# Shaping a nanobody against a YCII-related protein

The target is a YCII-related domain-containing protein from Sphingomonadales. The site approached by the nanobody combines helices, bearing both small nonpolar and charged side chains, with neighbouring loops.

Target sequence: MNTSNKRALRVAVHVPVAPATLAALLGGHRGALEDDPVMARMLAILRAPGALGDFGVYHGVAEIGLGWETFAPSPDANPTLGSAGQIEHSPTVTLVSWIPAEAPAEAIDGALAALMDAHPWEVPVIEVTETRLLVRG

Starting nanobody: QLQLVESGGGLVQPGGSLRLSCEASGFTFSSRSMYWYRQAPGKQRELVAFILKGGTAFYADSVKGRFTISRDNAKNTVYLQMNSLRPEDTAIYYCVTQERDPPGQEDYWGKGTPVTVSS

This is the structural model for those sequences.
Amino acid sequence: MNTSNKRALRVAVHVPVAPATLAALLGGHRGALEDDPVMARMLAILRAPGALGDFGVYHGVAEIGLGWETFAPSPDANPTLGSAGQIEHSPTVTLVSWIPAEAPAEAIDGALAALMDAHPWEVPVIEVTETRLLVRG
Amino acid sequence: QLQLVESGGGLVQPGGSLRLSCEASGFTFSSRSMYWYRQAPGKQRELVAFILKGGTAFYADSVKGRFTISRDNAKNTVYLQMNSLRPEDTAIYYCVTQERDPPGQEDYWGKGTPVTVSS
Repeated sequence: MNTSNKRALRVAVHVPVAPATLAALLGGHRGALEDDPVMARMLAILRAPGALGDFGVYHGVAEIGLGWETFAPSPDANPTLGSAGQIEHSPTVTLVSWIPAEAPAEAIDGALAALMDAHPWEVPVIEVTETRLLVRG
Repeated sequence: QLQLVESGGGLVQPGGSLRLSCEASGFTFSSRSMYWYRQAPGKQRELVAFILKGGTAFYADSVKGRFTISRDNAKNTVYLQMNSLRPEDTAIYYCVTQERDPPGQEDYWGKGTPVTVSS
């Protein structure tokens, strides 16, 4: 059995979700992922035909992480969530997927642009990291 | 004074078609992604389709191949062409756009336009 390396872009999207979504997911109700209004946008992009999450025989491949983003709005802020100067915890699902490095540049750019455009925050956290995936030869 | 006004809903037989429209005002329409959500009685709101500022469209699995979203930036209008309608498509359809206030997820929702598919 031969093993080789396949160059890929690892894409991690930190998706703000409703508190009820995170609670349901922690309670084992995985369908809550698709029911969340914001997460549904990201999943629609992931599951559309294209290079994101494309592992050949499997499509729309992603890893899901559950957690919270923490932050403090500045004392001068008028935050929608929480209070100015207070530490906040925002439920966040991390969606991790991969794009083959050999995908056409326009397909890569299109997928990344779609994720950015659909994200609700003005300054979203979307990480793109070059990596290598071990694959069977 | 952001406004989203849906129209085009109504009563239709299964297999029929409807075209929903949403006229937008109070923001730069061409720079925003636009969304259609629906809510059936007793159910949660669900995403139907959306279209990015550049025109790329995405669909929920339940409507792929039957619904088409489009936009006309000159008219500040997003459309949802619904074909091959089924009784399970019965819902109030909402036009939605994103408010990008960190850390909140506050969307702007229209009043909705009801669609009934009656067998």

Residues are numbered sequentially along each chain, without an antibody scheme. All structures are predicted, and every binding outcome is computed from them rather than measured.

In the starting model, the binder's Tyr35, Tyr37, Leu47, Phe50, Gln98 and Asp107 surround target Arg41. CDR2 covers the adjacent helical surface, while CDR3 reaches toward the loops. Each trial is built on and compared with the reference, the best design so far.

## Trial 1

Tyr35Phe + Leu52Gly + Pro103Leu is predicted to bind far worse. In the reference, Tyr35 rests against target Arg41, Leu52 against target Ala114 and Asp117, and Pro103 against target Phe71 and Leu81. The variant cannot be placed reliably. Glycine probably forfeits leucine's packing, but the three effects cannot be separated.

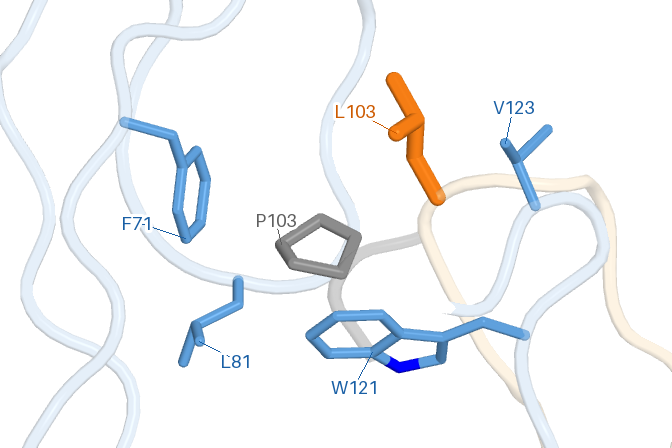
Pro103Leu is overlaid on the reference pose, with the old side chain gray, the new one orange, and target Phe71, Leu81, Trp121 and Val123 blue. These views use one predicted model apiece and draw its polar contacts as dashes; the description keeps to bonds found in a majority of the models.

## Trial 2

Tyr35Asp + Leu52Phe + Asp107Thr gives a much poorer predicted binder, with no dependable pose. Target Arg41 loses both the ring of binder Tyr35 and its salt-bridge partner Asp107, while position 52 becomes bulkier. Any of these could contribute.

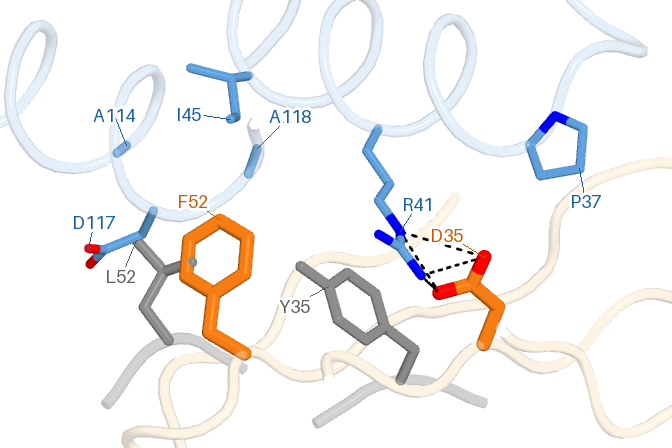
Leu52Phe and Tyr35Asp appear with target Arg41, Ala114 and Asp117.

## Trial 3

Phe50Tyr alone is predicted to bind far worse. Phe50 lies against target Arg41, Ile45 and Ala118, and adding just a hydroxyl leaves the complex uncertain. This largely nonpolar spot may lack the room or the hydrogen-bond partner that a hydroxyl needs.

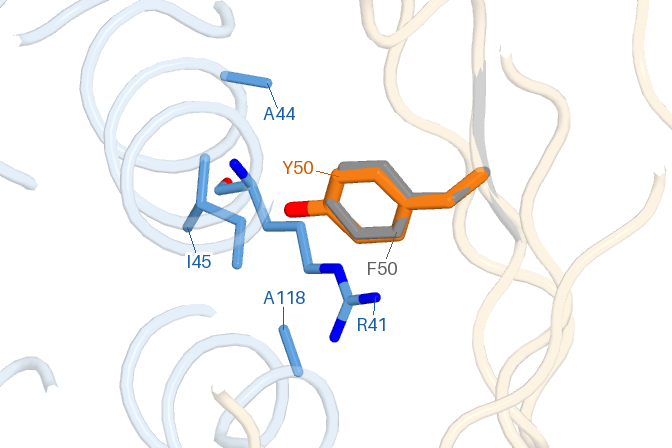
Phe50Tyr is overlaid on the reference pose beside target Arg41, Ile45 and Ala118.

## Trial 4

Arg100Lys yields a better predicted binder and becomes the reference. In CDR3, arginine hydrogen-bonds to the backbone of target Asp117 and leans on Glu122. Lysine keeps both contacts and adds bonds to the target backbone at Met116 and His119. Its compact ammonium group plausibly suits the carbonyls exposed where the helix ends.

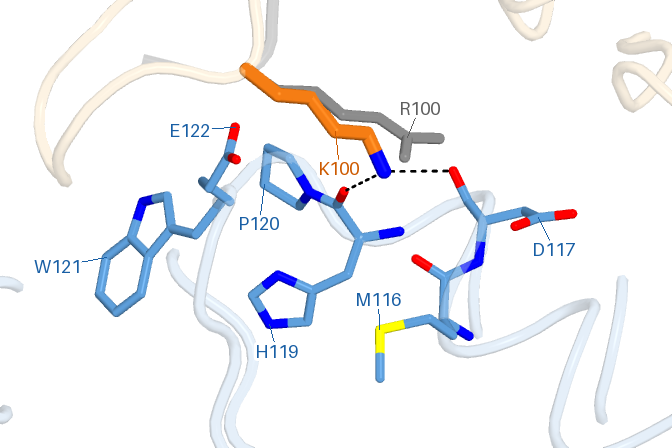
Arg100Lys is shown with target Met116, Asp117, His119 and Glu122.

## Trial 5

Pro103Trp is predicted to bind about as well as the reference and is not kept. Proline sits against target Phe71 and Trp121, whereas tryptophan only grazes target Thr80, Leu81 and Trp121. A new contact between binder Gln105 and target Pro120 may offset the looser fit.

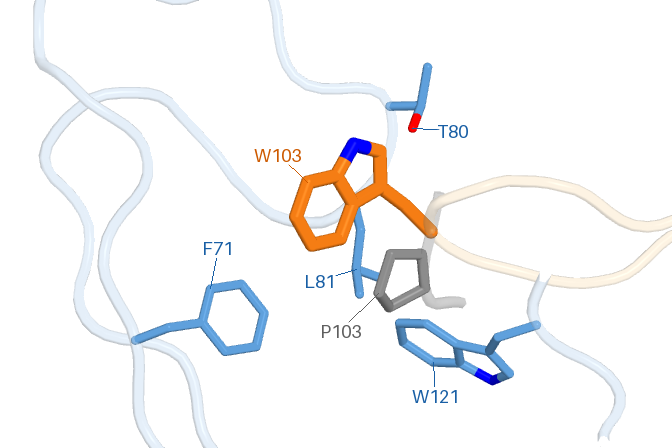
Pro103Trp appears among target Phe71, Thr80, Leu81 and Trp121.

## Trial 6

Ser33Arg + Phe50Ser + Leu52Asp makes a far poorer predicted binder, and no convincing complex emerges. Ser33, which only brushes target Asp117, becomes much larger, and two nonpolar CDR2 side chains that cover the helices turn polar. Lost packing is a likely cause, perhaps with repulsion between binder Asp52 and target Asp117.

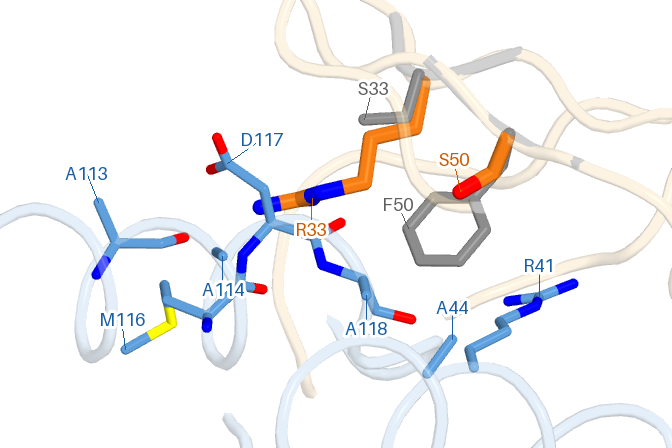
Phe50Ser and Ser33Arg are overlaid on the reference pose near target Arg41, Ala44 and Asp117.

## Trial 7

With Leu52Tyr + Asp101Asn + Pro103Val, the nanobody is predicted to bind much worse. Its placement is uncertain. Tyrosine may crowd target Ala114 and Asp117, where leucine fits. Alternatively, CDR3 may suffer from losing Pro103, which meets target Phe71 and Trp121, or Asp101, which skims target Trp121 and Glu122.

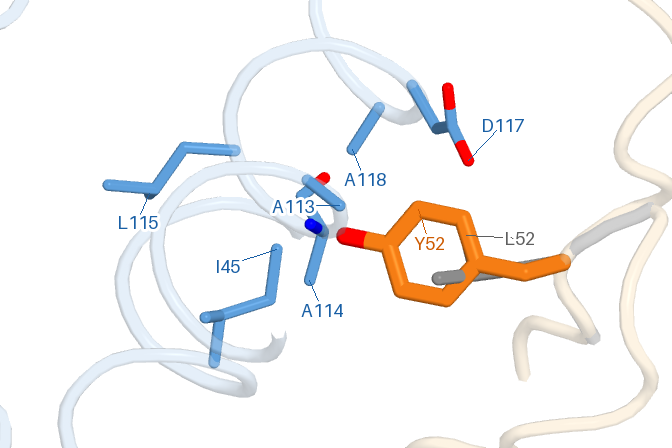
Leu52Tyr is superimposed on the reference pose beside target Ala114, Asp117 and Ala118.

## Trial 8

Pro103Phe + Gln105Ser is predicted to bind better, and both substitutions are carried forward. Position 103 keeps its contact with target Trp121 and trades Phe71 for Val123. Ser105 lightly touches target Thr80 and Pro120, where glutamine has no lasting contact.

Elsewhere, binder Asp101 gains a hydrogen bond to target Thr80, and binder Lys64 one to the backbone of target Arg47, while binder Asp107 loses its salt bridge. The benefit may therefore come from a broader resettling of the interface.

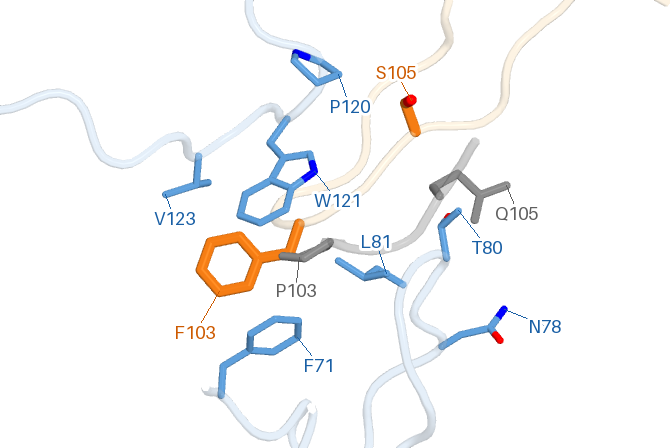
Pro103Phe and Gln105Ser are shown with target Thr80, Pro120, Trp121 and Val123.

## Trial 9

Phe50Ser + Lys100Ile is a far poorer predicted binder, lacking a trustworthy pose. Serine removes the ring that covers target Arg41, Ile45 and Ala118. Isoleucine's side chain cannot reproduce lysine's hydrogen bonds to the target backbone at Asp117 and His119. Either loss might suffice.

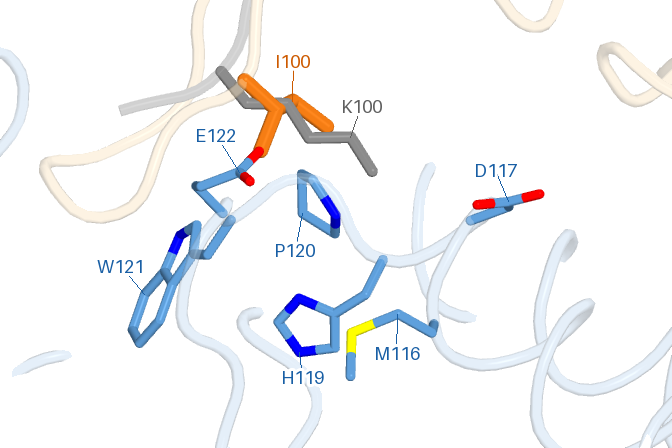
Lys100Ile is overlaid on the reference pose near target Asp117, His119 and Glu122.

## Trial 10

Phe58Thr + Phe103Tyr is predicted to bind much worse, and the model settles on no clear arrangement. Phe58 spans target Ala44, Ile45, Ala48 and Ala114, a nonpolar patch that threonine is probably too small to cover. The hydroxyl added at position 103, beside target Trp121 and Val123, may also matter.

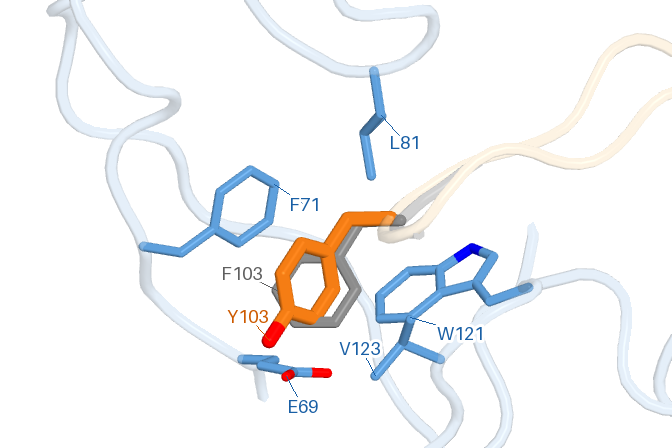
Phe103Tyr appears with target Glu69, Trp121 and Val123.

## Trial 11

Lys100Arg + Pro102Val produces a poorer predicted binder. The contacts do not explain this: arginine retains lysine's partners, and valine keeps proline's contacts with target Val123 while adding a backbone hydrogen bond to target Glu122. The result agrees with the preference for lysine in trial 4, although losing proline's rigidity could also cost something.

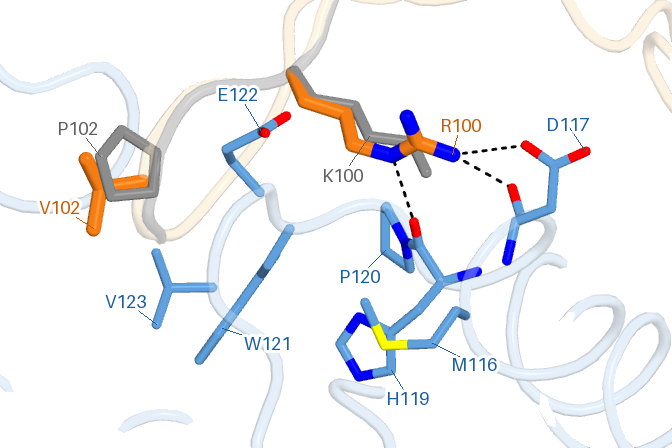
Lys100Arg and Pro102Val are shown beside target Asp117, His119, Glu122 and Val123.

## Trial 12

Lys100Asn + Ser105Gln is predicted to bind far worse. The shorter, neutral asparagine loses lysine's hold on target Asp117 and His119 through Glu122, and Gln105 meets different target residues, Pro16 and Val17. Binder Lys64, Gln98 and Asp101 also lose hydrogen bonds. Despite new contacts from binder Ser33, Phe50 and Lys53, the pattern suggests that CDR3 has lost an anchor.

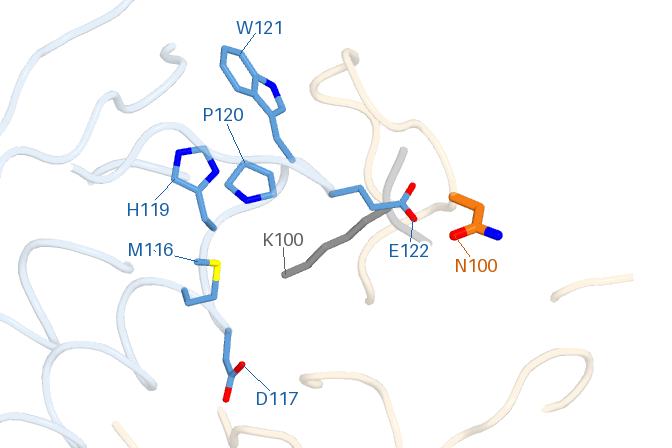
Lys100Asn appears with target Asp117, His119, Pro120 and Glu122.

## Trial 13

Gln98Glu + Phe103Arg + Asp107Thr is a better predicted binder and becomes the reference. Glu98 turns a hydrogen bond with target Arg41 into a salt bridge. Arg103 gives up target Val123 but stays against Trp121 and pairs with Glu69. Position 107 has no stable contact before or after, and binder Lys53 regains a salt bridge to target Asp117. Charge matching probably helps, though no single substitution can be credited.

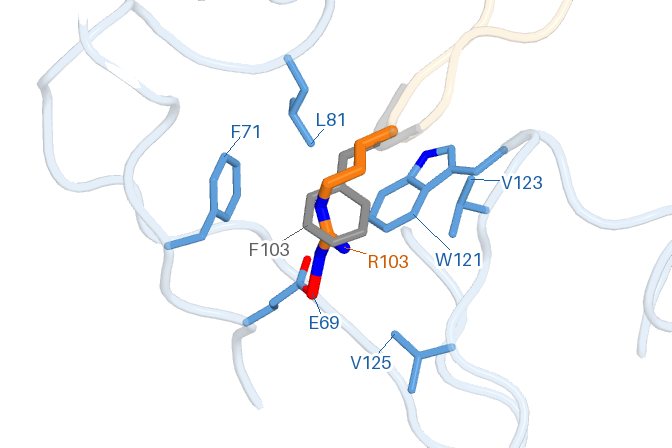
Phe103Arg is shown with target Glu69, Trp121 and Val123.

## Trial 14

Glu106Ile gives a comparable predicted binder, so the reference stands. Glutamate makes no persistent contact, and isoleucine merely brushes target Thr80, suggesting a peripheral position. New contacts from binder Arg103 to target Phe71 and Leu81 bring no evident gain.

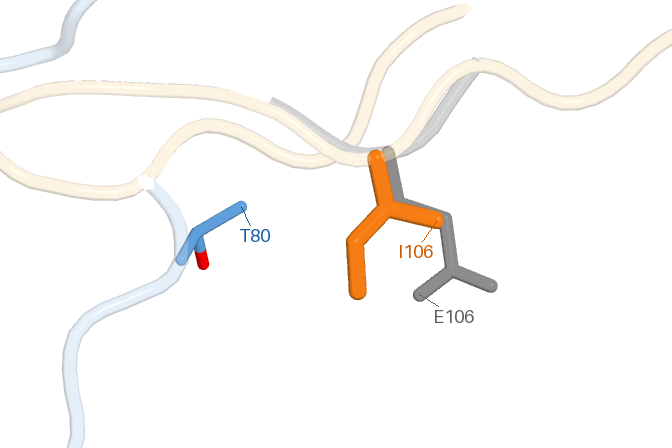
Glu106Ile appears beside target Thr80.

## Trial 15

Ser33Asn + Asp101Tyr + Ser105Pro is predicted to bind about equally well and is not adopted. Asn33 gains a hydrogen bond to the backbone of target Asp117. Tyr101 loses aspartate's bond to target Thr80 but preserves the packing there and the backbone pairing with target Glu122. Pro105, like serine, rests on target Pro120. Gains and losses may cancel.

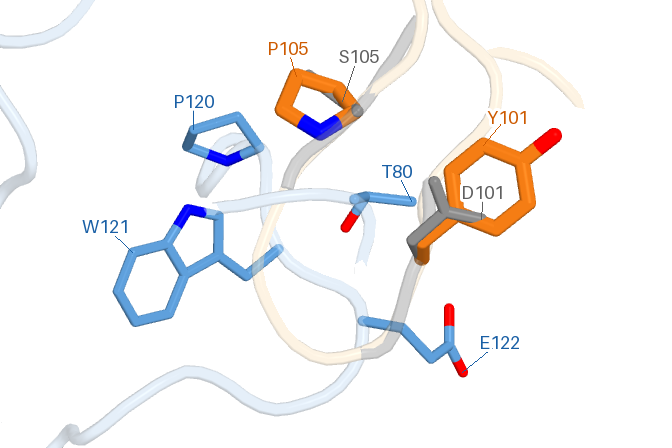
Asp101Tyr and Ser105Pro are shown with target Thr80, Pro120 and Glu122.

## Trial 16

Ser105Met makes a much poorer predicted binder. Both side chains contact target Pro120, but binder Glu98 loses its own contact with that proline. The longer methionine may disturb CDR3, although so small a change in contacts hardly explains so large a drop.

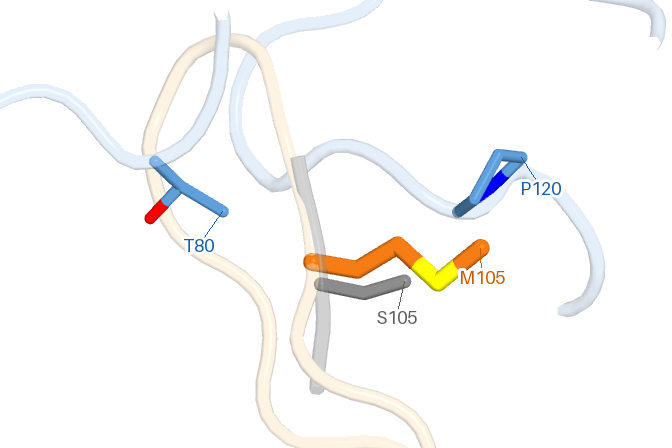
Ser105Met appears with target Thr80 and Pro120.

## Trial 17

Tyr35Glu is predicted to bind far worse. Glutamate stays against target Arg41 and even forms a salt bridge with it. However, binder Tyr37 loses its hydrogen bond to that arginine, and binder Lys53 and Asp61 lose their salt bridges to target Asp117 and Arg47, respectively. With binder Glu98 already supplying a negative charge, the aromatic ring may be worth more than a second carboxylate.

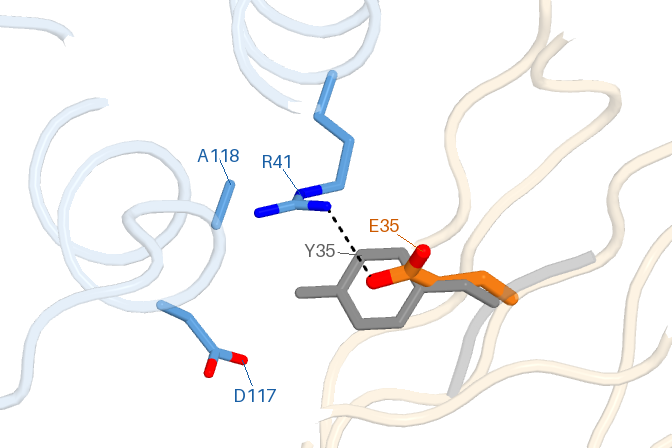
Tyr35Glu is shown with target Arg41, Asp117 and Ala118.

## The final design

The best design is that of trial 13, which is predicted to bind far better than the start. It carries Gln98Glu + Arg100Lys + Pro103Arg + Gln105Ser + Asp107Thr, all in CDR3.

Final sequence: QLQLVESGGGLVQPGGSLRLSCEASGFTFSSRSMYWYRQAPGKQRELVAFILKGGTAFYADSVKGRFTISRDNAKNTVYLQMNSLRPEDTAIYYCVTEEKDPRGSETYWGKGTPVTVSS

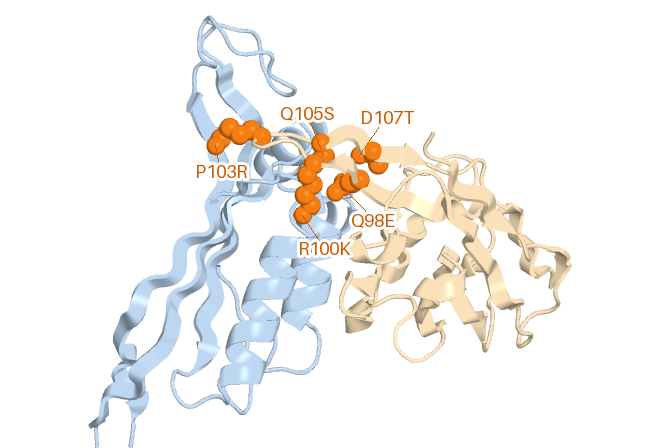
The final complex shows the target in pale blue and the binder in pale orange, with side chains that differ from the start as orange spheres.

## What this target wants from a binder

On the helices, the predictions favor nonpolar cover from binder Leu47, Phe50, Leu52 and Phe58, flanked by salt bridges from Lys53 to target Asp117 and from Asp61 to target Arg47. Around target Arg41, they favor the binder's aromatic Tyr35 and Tyr37 together with acidic Glu98.

In CDR3, they favor lysine at 100 to engage the target backbone at the helix end, and backbone pairing of Asp101 and Pro102 with target Glu122 and Val123. Position 103 accepts several side chains, with arginine reaching both target Trp121 and Glu69. A compact residue appears to suit position 105.

The clearest things to avoid are a hydroxyl on the ring at 50, glutamate at 35 and methionine at 105. Combined substitutions also caution, less directly, against replacing Leu52, shrinking Phe50 or Phe58, or removing the positive charge at 100.